The starting design was an antibody Fv modelled against the strands and a neighbouring helix and loop of integration host factor subunit alpha from Thermodesulfobacteriaceae.

Target sequence: MGKLTRKEILRELHERTGLSQRMLSQIVETLLEEMKKAFDLSEEIKISGFGTFIPVYTRPRQGRNLKTGERVAIPSFKKVLFHLSPTLRAELHNEKGK

Starting design: VH: EVKLVESGGGLVKPGGSLKLSCTASGIDIEIAEMSWVRQIPEKRLEWVASIQYGGIADYPDSVKGRFTISRDNVRNILYLQMSSLRSEDTALYYCARIRRFNYWGQGTLVTVSS VL: DIVMTQAAFSNPVTLGTSASISCRSTKSLVDSDGNTNLYWYLQKPGQSPQLLIYQGSKRASGVPDRFSSSGSGTDFTLRISRVEAEDVGVYYCAQMEYIAVTFGGGTKLEIK

Folding the sequences together gives this model.
Amino acid sequence: MGKLTRKEILRELHERTGLSQRMLSQIVETLLEEMKKAFDLSEEIKISGFGTFIPVYTRPRQGRNLKTGERVAIPSFKKVLFHLSPTLRAELHNEKGK
Amino acid sequence: EVKLVESGGGLVKPGGSLKLSCTASGIDIEIAEMSWVRQIPEKRLEWVASIQYGGIADYPDSVKGRFTISRDNVRNILYLQMSSLRSEDTALYYCARIRRFNYWGQGTLVTVSS
Amino acid sequence: DIVMTQAAFSNPVTLGTSASISCRSTKSLVDSDGNTNLYWYLQKPGQSPQLLIYQGSKRASGVPDRFSSSGSGTDFTLRISRVEAEDVGVYYCAQMEYIAVTFGGGTKLEIK
């Protein structure tokens, strides 16, 4: 696997903190639920030193059904973008080390 | 903590142009969804523009094509460029964030009169 | 286009009693996610508007629990129990399904 998973994060948190994986799992679940509530309300989530999760909307527009040629409405939908903090961006670009 | 200060209002003739500014502190206008809302004295509120992260903006039909919302992310300033002004555009213009984390400025008055 | 309709005045109320303010939209404010995109604002005399209720019925930070909102997708009621003198002002409903916004005409709360 080329990606970091929740299970791997919980293992690392357990090794670093000594807290049980059951407790850590509950903490992470609660965090994710709070993040979902914020996204549902179209609120940003700022994590200082890390970045900001930003809900945005696409603009509604008119399209066409390619089979019939009829106009169809393409609705707005919500997506979440991630904006790096200045600190993290500098670290990734190695700007502080130079 | 959050402070929004509008400026640039004044008297202008019909057909004229005016650019409003909103200087923001305590909030990052690149990230925050920002809006302009106007109010004719003792009348209702009317939304006139919003802009979100990534630059997507929207306007009501009453101002679409005449008003443009924009921002300077470095200076943290929101703008409203108004053109082809009409007497019905006379109002107090608020710079605002109007959703859950709610902040409004004090407004800047625009008067469109011969 | 969505139209938000409010009466210009509430029925005058006695301090300490309840008030109700109605808002109607020409289109359902329930989106595809099941969220109700209705907001309520209060503008006290001489002040900028302030948020009371967001996403249908959720109270904004610092808003007392004597403010509540209820309704179905097109008909909404803001209820103020135990009205206080500081509640005087104009109450606006608004819809915000995406970045576009429509305000109602506002309802002035009057105290007897």

All structures and outcomes here were computed, by predicting each complex and assessing its interface, and none was measured. Binder residues carry H: or L: for the heavy or light chain, numbered sequentially along each; target residues have no prefix.

H:Ile31, H:Gln52 and H:Tyr53 covered the strand surface around Ile54, Val56 and Leu81, with hydrogen bonds from H:Gln52 to the Tyr57 backbone and from H:Tyr53 to His83. At the acidic loop, H:Arg97 formed a salt bridge with Glu44, while H:Arg100 and H:Phe101 lay against Glu43. L:Tyr54, L:Gln55 and L:Lys58 gathered around Leu41 on the helix, and L:Tyr98 rested on Tyr57, Pro60 and Ser76.

## Variant 1: CDR-H2 and CDR-H3

Replacing H:Asp58 with Gly, H:Arg100 with Leu and H:Phe101 with Gly lowered computed binding relative to the start. The variant could not be placed reliably, so its contacts were unknown. H:Asp58 had made no stable contact, which suggests that the cost lay in removing a positive charge and a ring beside Glu43.

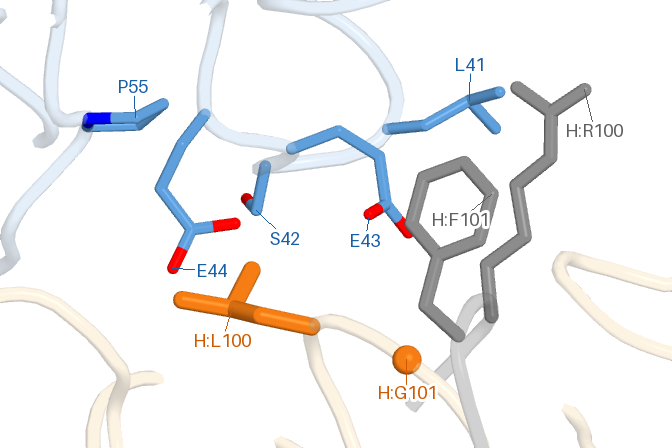
H:Arg100 to Leu and H:Phe101 to Gly, overlaid on the earlier pose near Leu41, Glu43 and Glu44, with old side chains gray, new ones orange and target residues blue. Each close-up shows one of several predicted models, with close polar atoms joined by dashes; a bond that most other predictions lack is treated as absent in the text.

## Variant 2: CDR-L3

L:Tyr98 to Glu with L:Ile99 to Val gave a predicted loss against the start, and an uncertain pose. The tyrosine had spanned Tyr57, Pro60 and Ser76, whereas the isoleucine only grazed Tyr57. In this setting, a charged, flexible glutamate may have been a poor substitute for a broad ring.

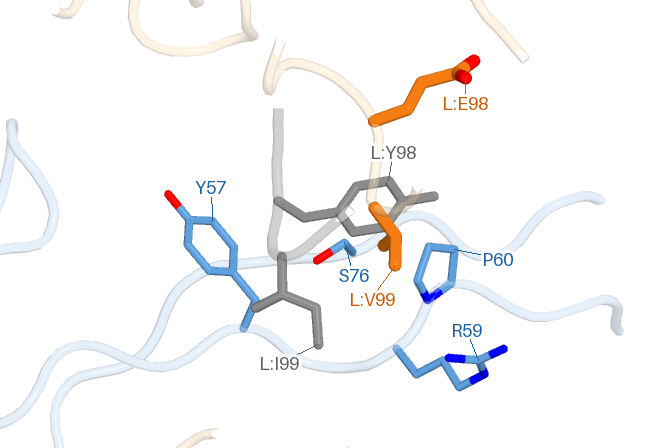
L:Tyr98 to Glu and L:Ile99 to Val, overlaid on the earlier pose near Tyr57, Pro60 and Ser76.

## Variant 3: CDR-H2 and CDR-L1

H:Gly55 to Asp and L:Asp33 to Leu left computed binding essentially unchanged. Neither position engaged the target consistently before or after, and the start remained the best design so far.

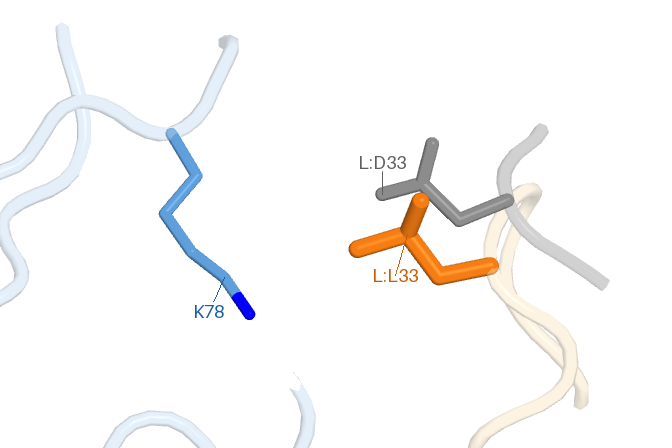
L:Asp33 to Leu, shown with Lys78.

## Variant 4: The heavy-chain loops

With H:Glu33 to Met, H:Gly55 to Asp and H:Phe101 to Lys, computed binding went up, and all were carried forward. The glutamate had brushed Glu44; the methionine instead lay against Tyr57. H:Lys101 kept the contact with Glu43, H:Asp55 just reached Arg59, and L:Glu97 gained a backbone hydrogen bond with Tyr57. Removing an acid and adding a base near the acidic loop plausibly helped, though no replacement was tested alone.

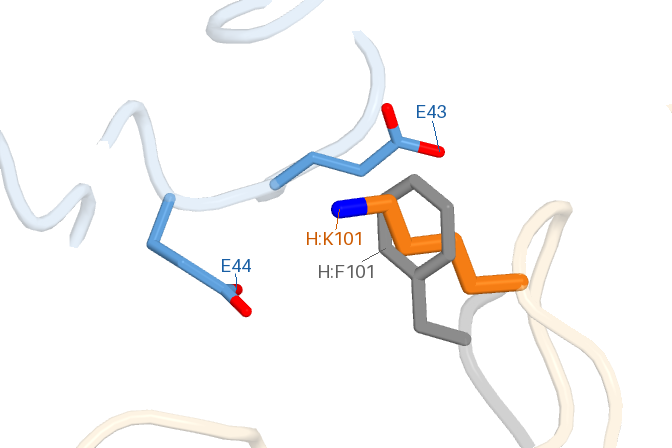
H:Phe101 to Lys beside Glu43 and Glu44.

## Variant 5: Neighbours in CDR-H2

H:Gln52 to Lys and H:Tyr53 to Pro brought a large predicted loss against variant 4. No dependable pose emerged. The original pair had combined packing on the strands with hydrogen bonds to Tyr57 and His83. Proline lacks tyrosine's reach and hydroxyl and constrains the backbone, while lysine cannot reproduce an amide's bonding pattern.

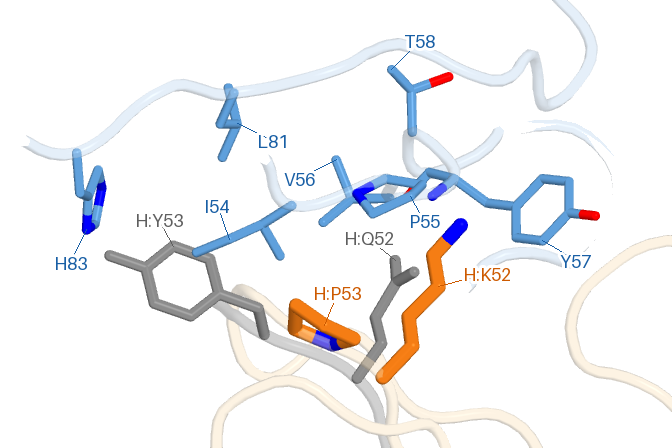
H:Gln52 to Lys and H:Tyr53 to Pro, overlaid on the earlier pose near Ile54, Val56, Tyr57 and His83.

## Variant 6: CDR-H1 and the light chain

Computed binding fell sharply with H:Ala32 to Gly, L:Asn35 to Tyr, L:Tyr54 to Thr and L:Tyr98 to Asp. The alanine had only skimmed Glu44, but L:Asn35 had hydrogen-bonded to Asp40, and the tyrosines had covered Leu41 and Tyr57. The new arrangement was unresolved; disturbing so much of the light-chain surface probably cost it its footing.

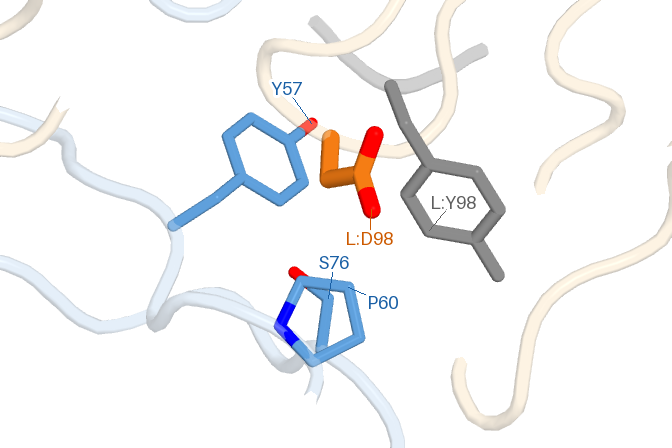
L:Tyr98 to Asp, shown with Tyr57, Pro60 and Ser76.

## Variant 7: CDR-L3 revisited

L:Tyr98 to Glu and L:Ile99 to Val, now made on variant 4, produced a predicted gain and were kept. Both positions still lay against Tyr57. H:Ala57 acquired a backbone hydrogen bond with Arg59, while H:Met33 lost its packing with Tyr57 and H:Tyr53 with Val56.

The same pair had lost in variant 2, when L:Tyr98 also covered Pro60 and Ser76. By now it engaged only Tyr57, so there may have been less to give up.

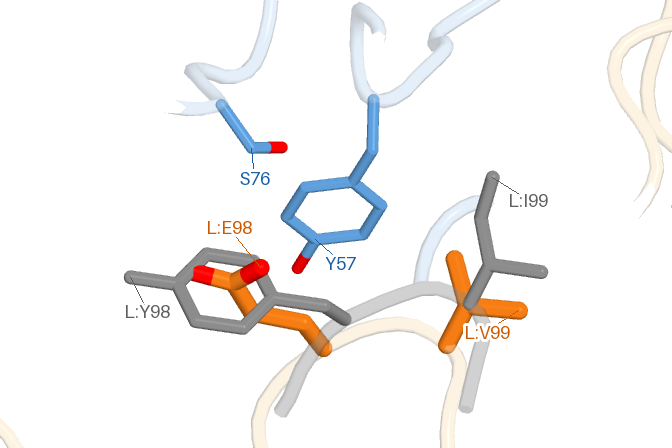
L:Tyr98 to Glu and L:Ile99 to Val near Tyr57 and Ser76.

## Variant 8: CDR-H1, CDR-H3 and CDR-L1

H:Ile31 to Ala, H:Ala32 to Leu, H:Arg99 to Ile and L:Asn35 to Trp sent computed binding far below that of variant 7. The complex was too uncertain to read. H:Ala32 and H:Arg99 had made only glancing contacts, so likelier causes were trimming H:Ile31 away from Glu44, Thr52 and Ile54, or putting a bulky indole where L:Asn35 had bonded to Asp40.

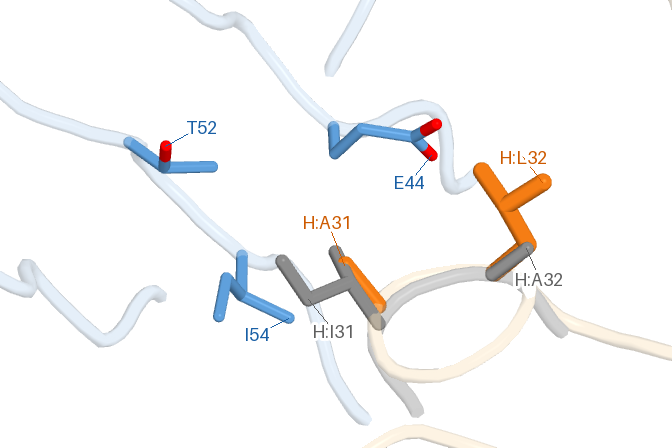
H:Ile31 to Ala and H:Ala32 to Leu, overlaid on the earlier pose near Glu44, Thr52 and Ile54.

## Variant 9: Heavy loops and light framework

A large predicted loss followed H:Met33 to Asn, H:Tyr53 to Asn, H:Arg100 to Ser and L:Tyr54 to Val. H:Met33 had been marginal, but H:Tyr53 had covered Ile54, Leu81 and His83, H:Arg100 had formed a salt bridge with Glu43, and both it and L:Tyr54 had flanked Leu41. The shorter side chains presumably could not reach these partners, although no trustworthy pose confirmed this.

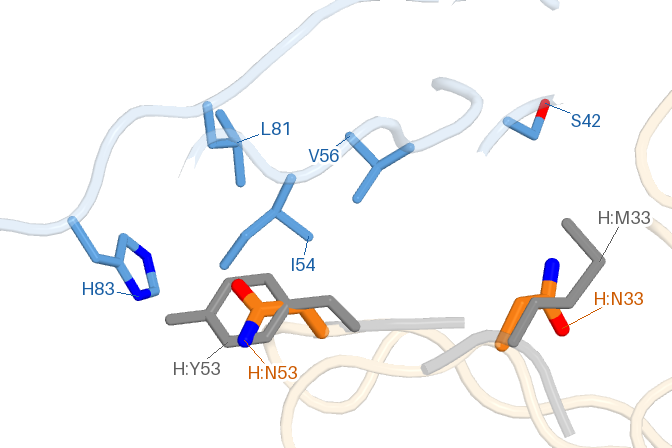
H:Tyr53 to Asn and H:Met33 to Asn, shown with Ser42, Ile54, Leu81 and His83.

## Variant 10: Aromatics and lysines

H:Gln52 to Tyr, H:Tyr53 to Lys, H:Arg97 to Lys and L:Tyr54 to Trp drove computed binding steeply down, leaving the placement unclear. Lysine kept the charge that had paired with Glu44, and tryptophan kept a ring for Leu41, though both changed shape. The CDR-H2 changes looked harsher, removing the amide bonded to Tyr57 and offering a charge to hydrophobic Ile54 and Leu81.

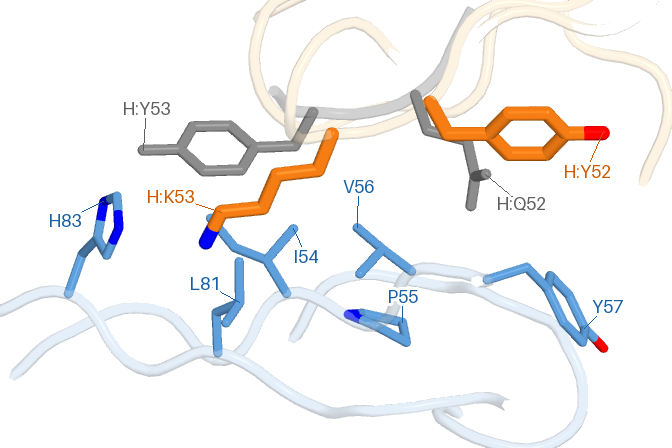
H:Gln52 to Tyr and H:Tyr53 to Lys, overlaid on the earlier pose near Ile54, Tyr57, Leu81 and His83.

## Variant 11: CDR-H1 and light-chain charges

H:Ala32 to Thr, L:Asp31 to Asn, L:Asp33 to Leu and L:Lys58 to Asn raised computed binding, making this the best design so far. L:Asp33 had held a negative charge close to Asp40; leucine packed against that residue instead. L:Asn31 and L:Gln55 gained hydrogen bonds to Asp40, H:Thr32 gained one to Glu44, and position L:58 remained without a stable partner.

Relief of charge repulsion probably contributed. That would fit variant 3, where the same leucine replaced an aspartate with no lasting target contact and brought no evident benefit.

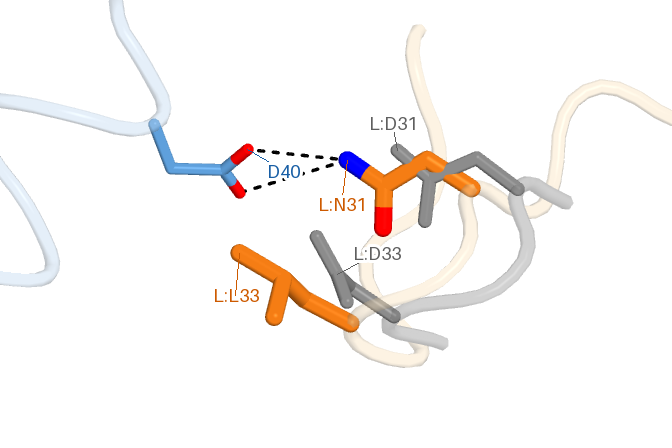
L:Asp33 to Leu and L:Asp31 to Asn beside Asp40.

## Variant 12: A tyrosine and an arginine

Against variant 11, H:Tyr53 to Met with H:Arg97 to Pro was a large predicted loss. The binder found no well-defined position. Methionine is hydrophobic but cannot replace the hydroxyl's bond to His83, and proline cannot form the salt bridge with Glu44; either could have been responsible.

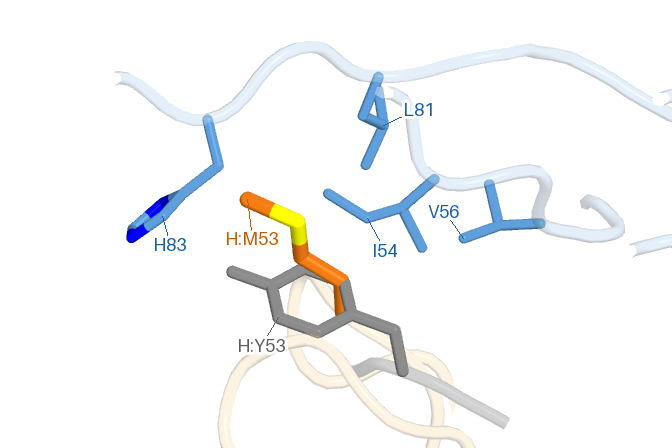
H:Tyr53 to Met, shown with Ile54, Val56, Leu81 and His83.

## Variant 13: CDR-H3 arginines and light loops

Computed binding dropped a long way with H:Arg97 to Glu, H:Arg100 to Gln, L:Leu33 to Gln and L:Glu97 to Pro. Both arginine salt bridges vanished: H:Glu97 had no stable partner, and H:Gln100 merely rested on Glu43. L:Gln33 only brushed Asp40 and Lys78, while position L:97 stayed marginal. H:Lys101 picked up a salt bridge with Glu44, apparently too little to offset the charge lost opposite the acidic loop.

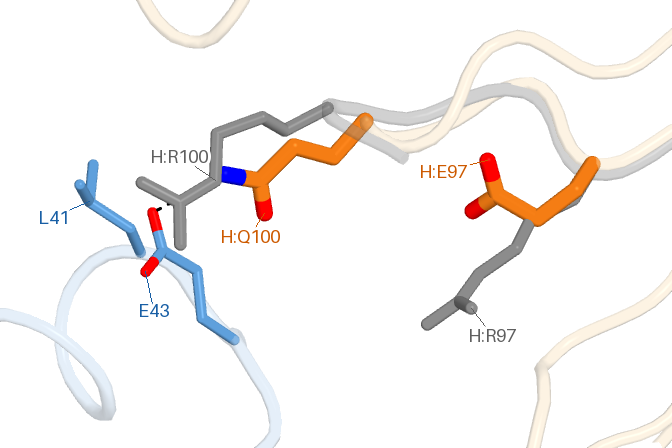
H:Arg100 to Gln and H:Arg97 to Glu near Leu41 and Glu43, with the old binder overlaid on the new pose.

## Variant 14: Peripheral positions

H:Asp58 to Lys, H:Asn102 to Asp, L:Gly56 to Leu and L:Glu97 to Leu yielded a predicted gain and were carried forward. Position L:97 grazed Tyr57 before and after, and the others made no persistent contact. A backbone hydrogen bond appeared between H:Gly54 and Arg59, but the replaced residues' own contacts did not explain the gain.

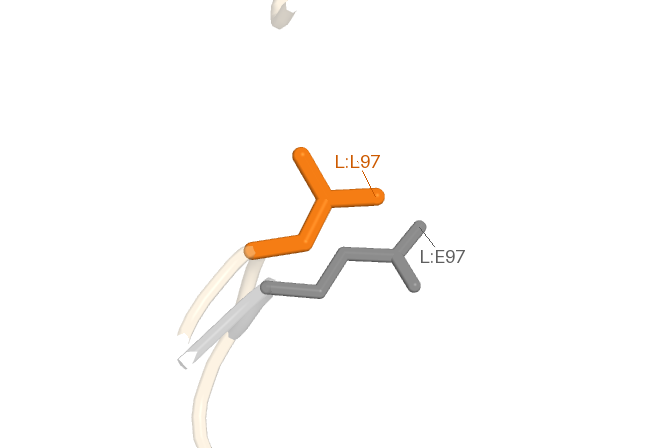
L:Glu97 to Leu, with no target residue near enough to draw.

## Variant 15: CDR-H1 and CDR-L1

H:Thr32 to Lys and L:Leu33 to Asp took computed binding far below that of variant 14. The lysine formed a salt bridge with Glu44, but H:Arg97 lost its own, suggesting competition for the carboxylate. The aspartate again put like charge beside Asp40. Although L:Asn35 gained packing there, the H:Gly54 bond to Arg59 and the H:Lys101 packing on Glu43 disappeared.

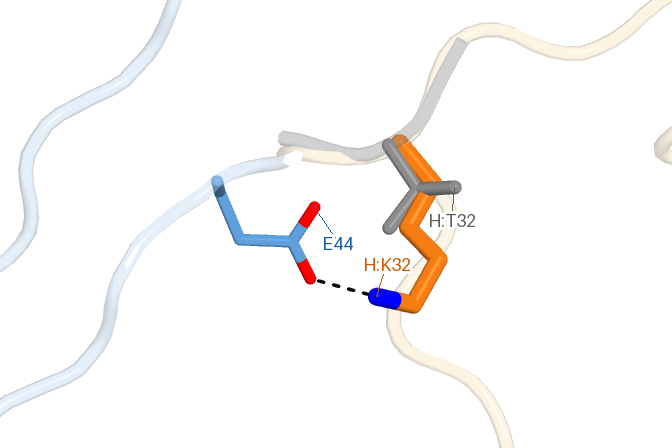
H:Thr32 to Lys beside Glu44.

## Variant 16: Heavy loops and a light-chain asparagine

H:Thr32 to Ala, H:Ile98 to Ser, H:Lys101 to Leu and L:Asn35 to His caused a large predicted loss, with no reliable geometry. H:Ile98 had made no regular target contact. The other replacements removed the hydroxyl bonded to Glu44, the charge beside Glu43 and the amide bonded to Asp40, any of which might have mattered.

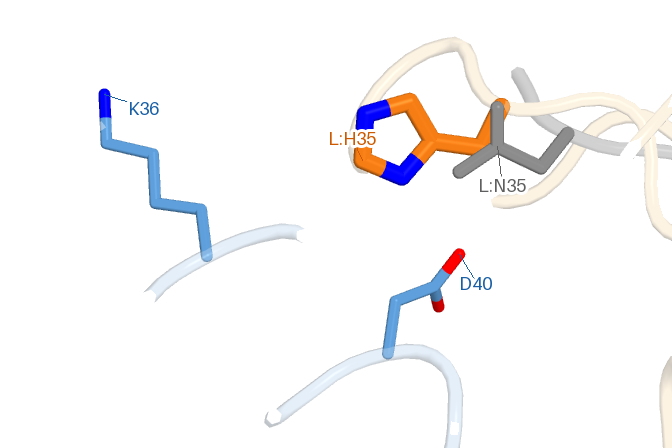
L:Asn35 to His, shown with Lys36 and Asp40.

## What the predictions favored

Variant 14 was the best design overall, with computed binding far above the start and a confidently predicted interface.

Final design: VH: EVKLVESGGGLVKPGGSLKLSCTASGIDIEITMMSWVRQIPEKRLEWVASIQYGDIAKYPDSVKGRFTISRDNVRNILYLQMSSLRSEDTALYYCARIRRKDYWGQGTLVTVSS VL: DIVMTQAAFSNPVTLGTSASISCRSTKSLVNSLGNTNLYWYLQKPGQSPQLLIYQLSNRASGVPDRFSSSGSGTDFTLRISRVEAEDVGVYYCAQMLEVAVTFGGGTKLEIK

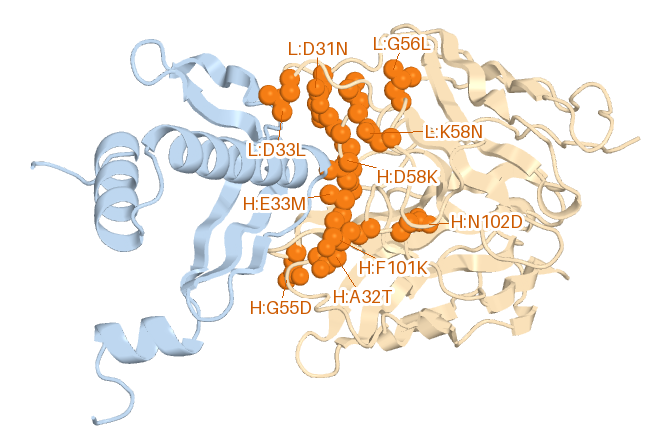
The final complex, with the target pale blue, the binder pale orange and side chains that differ from the start as orange spheres.

On the strands, the predictions favored hydrophobic cover combined with hydrogen bonds: H:Ile31 on Ile54, H:Gln52 bonded to the Tyr57 backbone, and H:Tyr53 across Ile54 and Leu81 with a bond to His83. CDR-H2 also met Arg59 through backbone bonds. L:Glu98 and L:Val99 suited Tyr57, but only after the heavy chain had changed.

At Glu43 and Glu44, they favored the positive side chains H:Arg97, H:Arg100 and H:Lys101, supported by a small neutral donor, H:Thr32. On the helix, they favored the ring of L:Tyr54 against Leu41 and uncharged neighbours for Asp40: the amides of L:Asn31, L:Asn35 and L:Gln55, alongside L:Leu33.

Because replacements always came in groups, these preferences are inferences. The predictions argued against acids facing Asp40 or Glu44, a competing lysine at H:32, rings at L:35, and giving up H:Gln52, H:Tyr53, L:Tyr54 or the arginines paired with the acidic loop.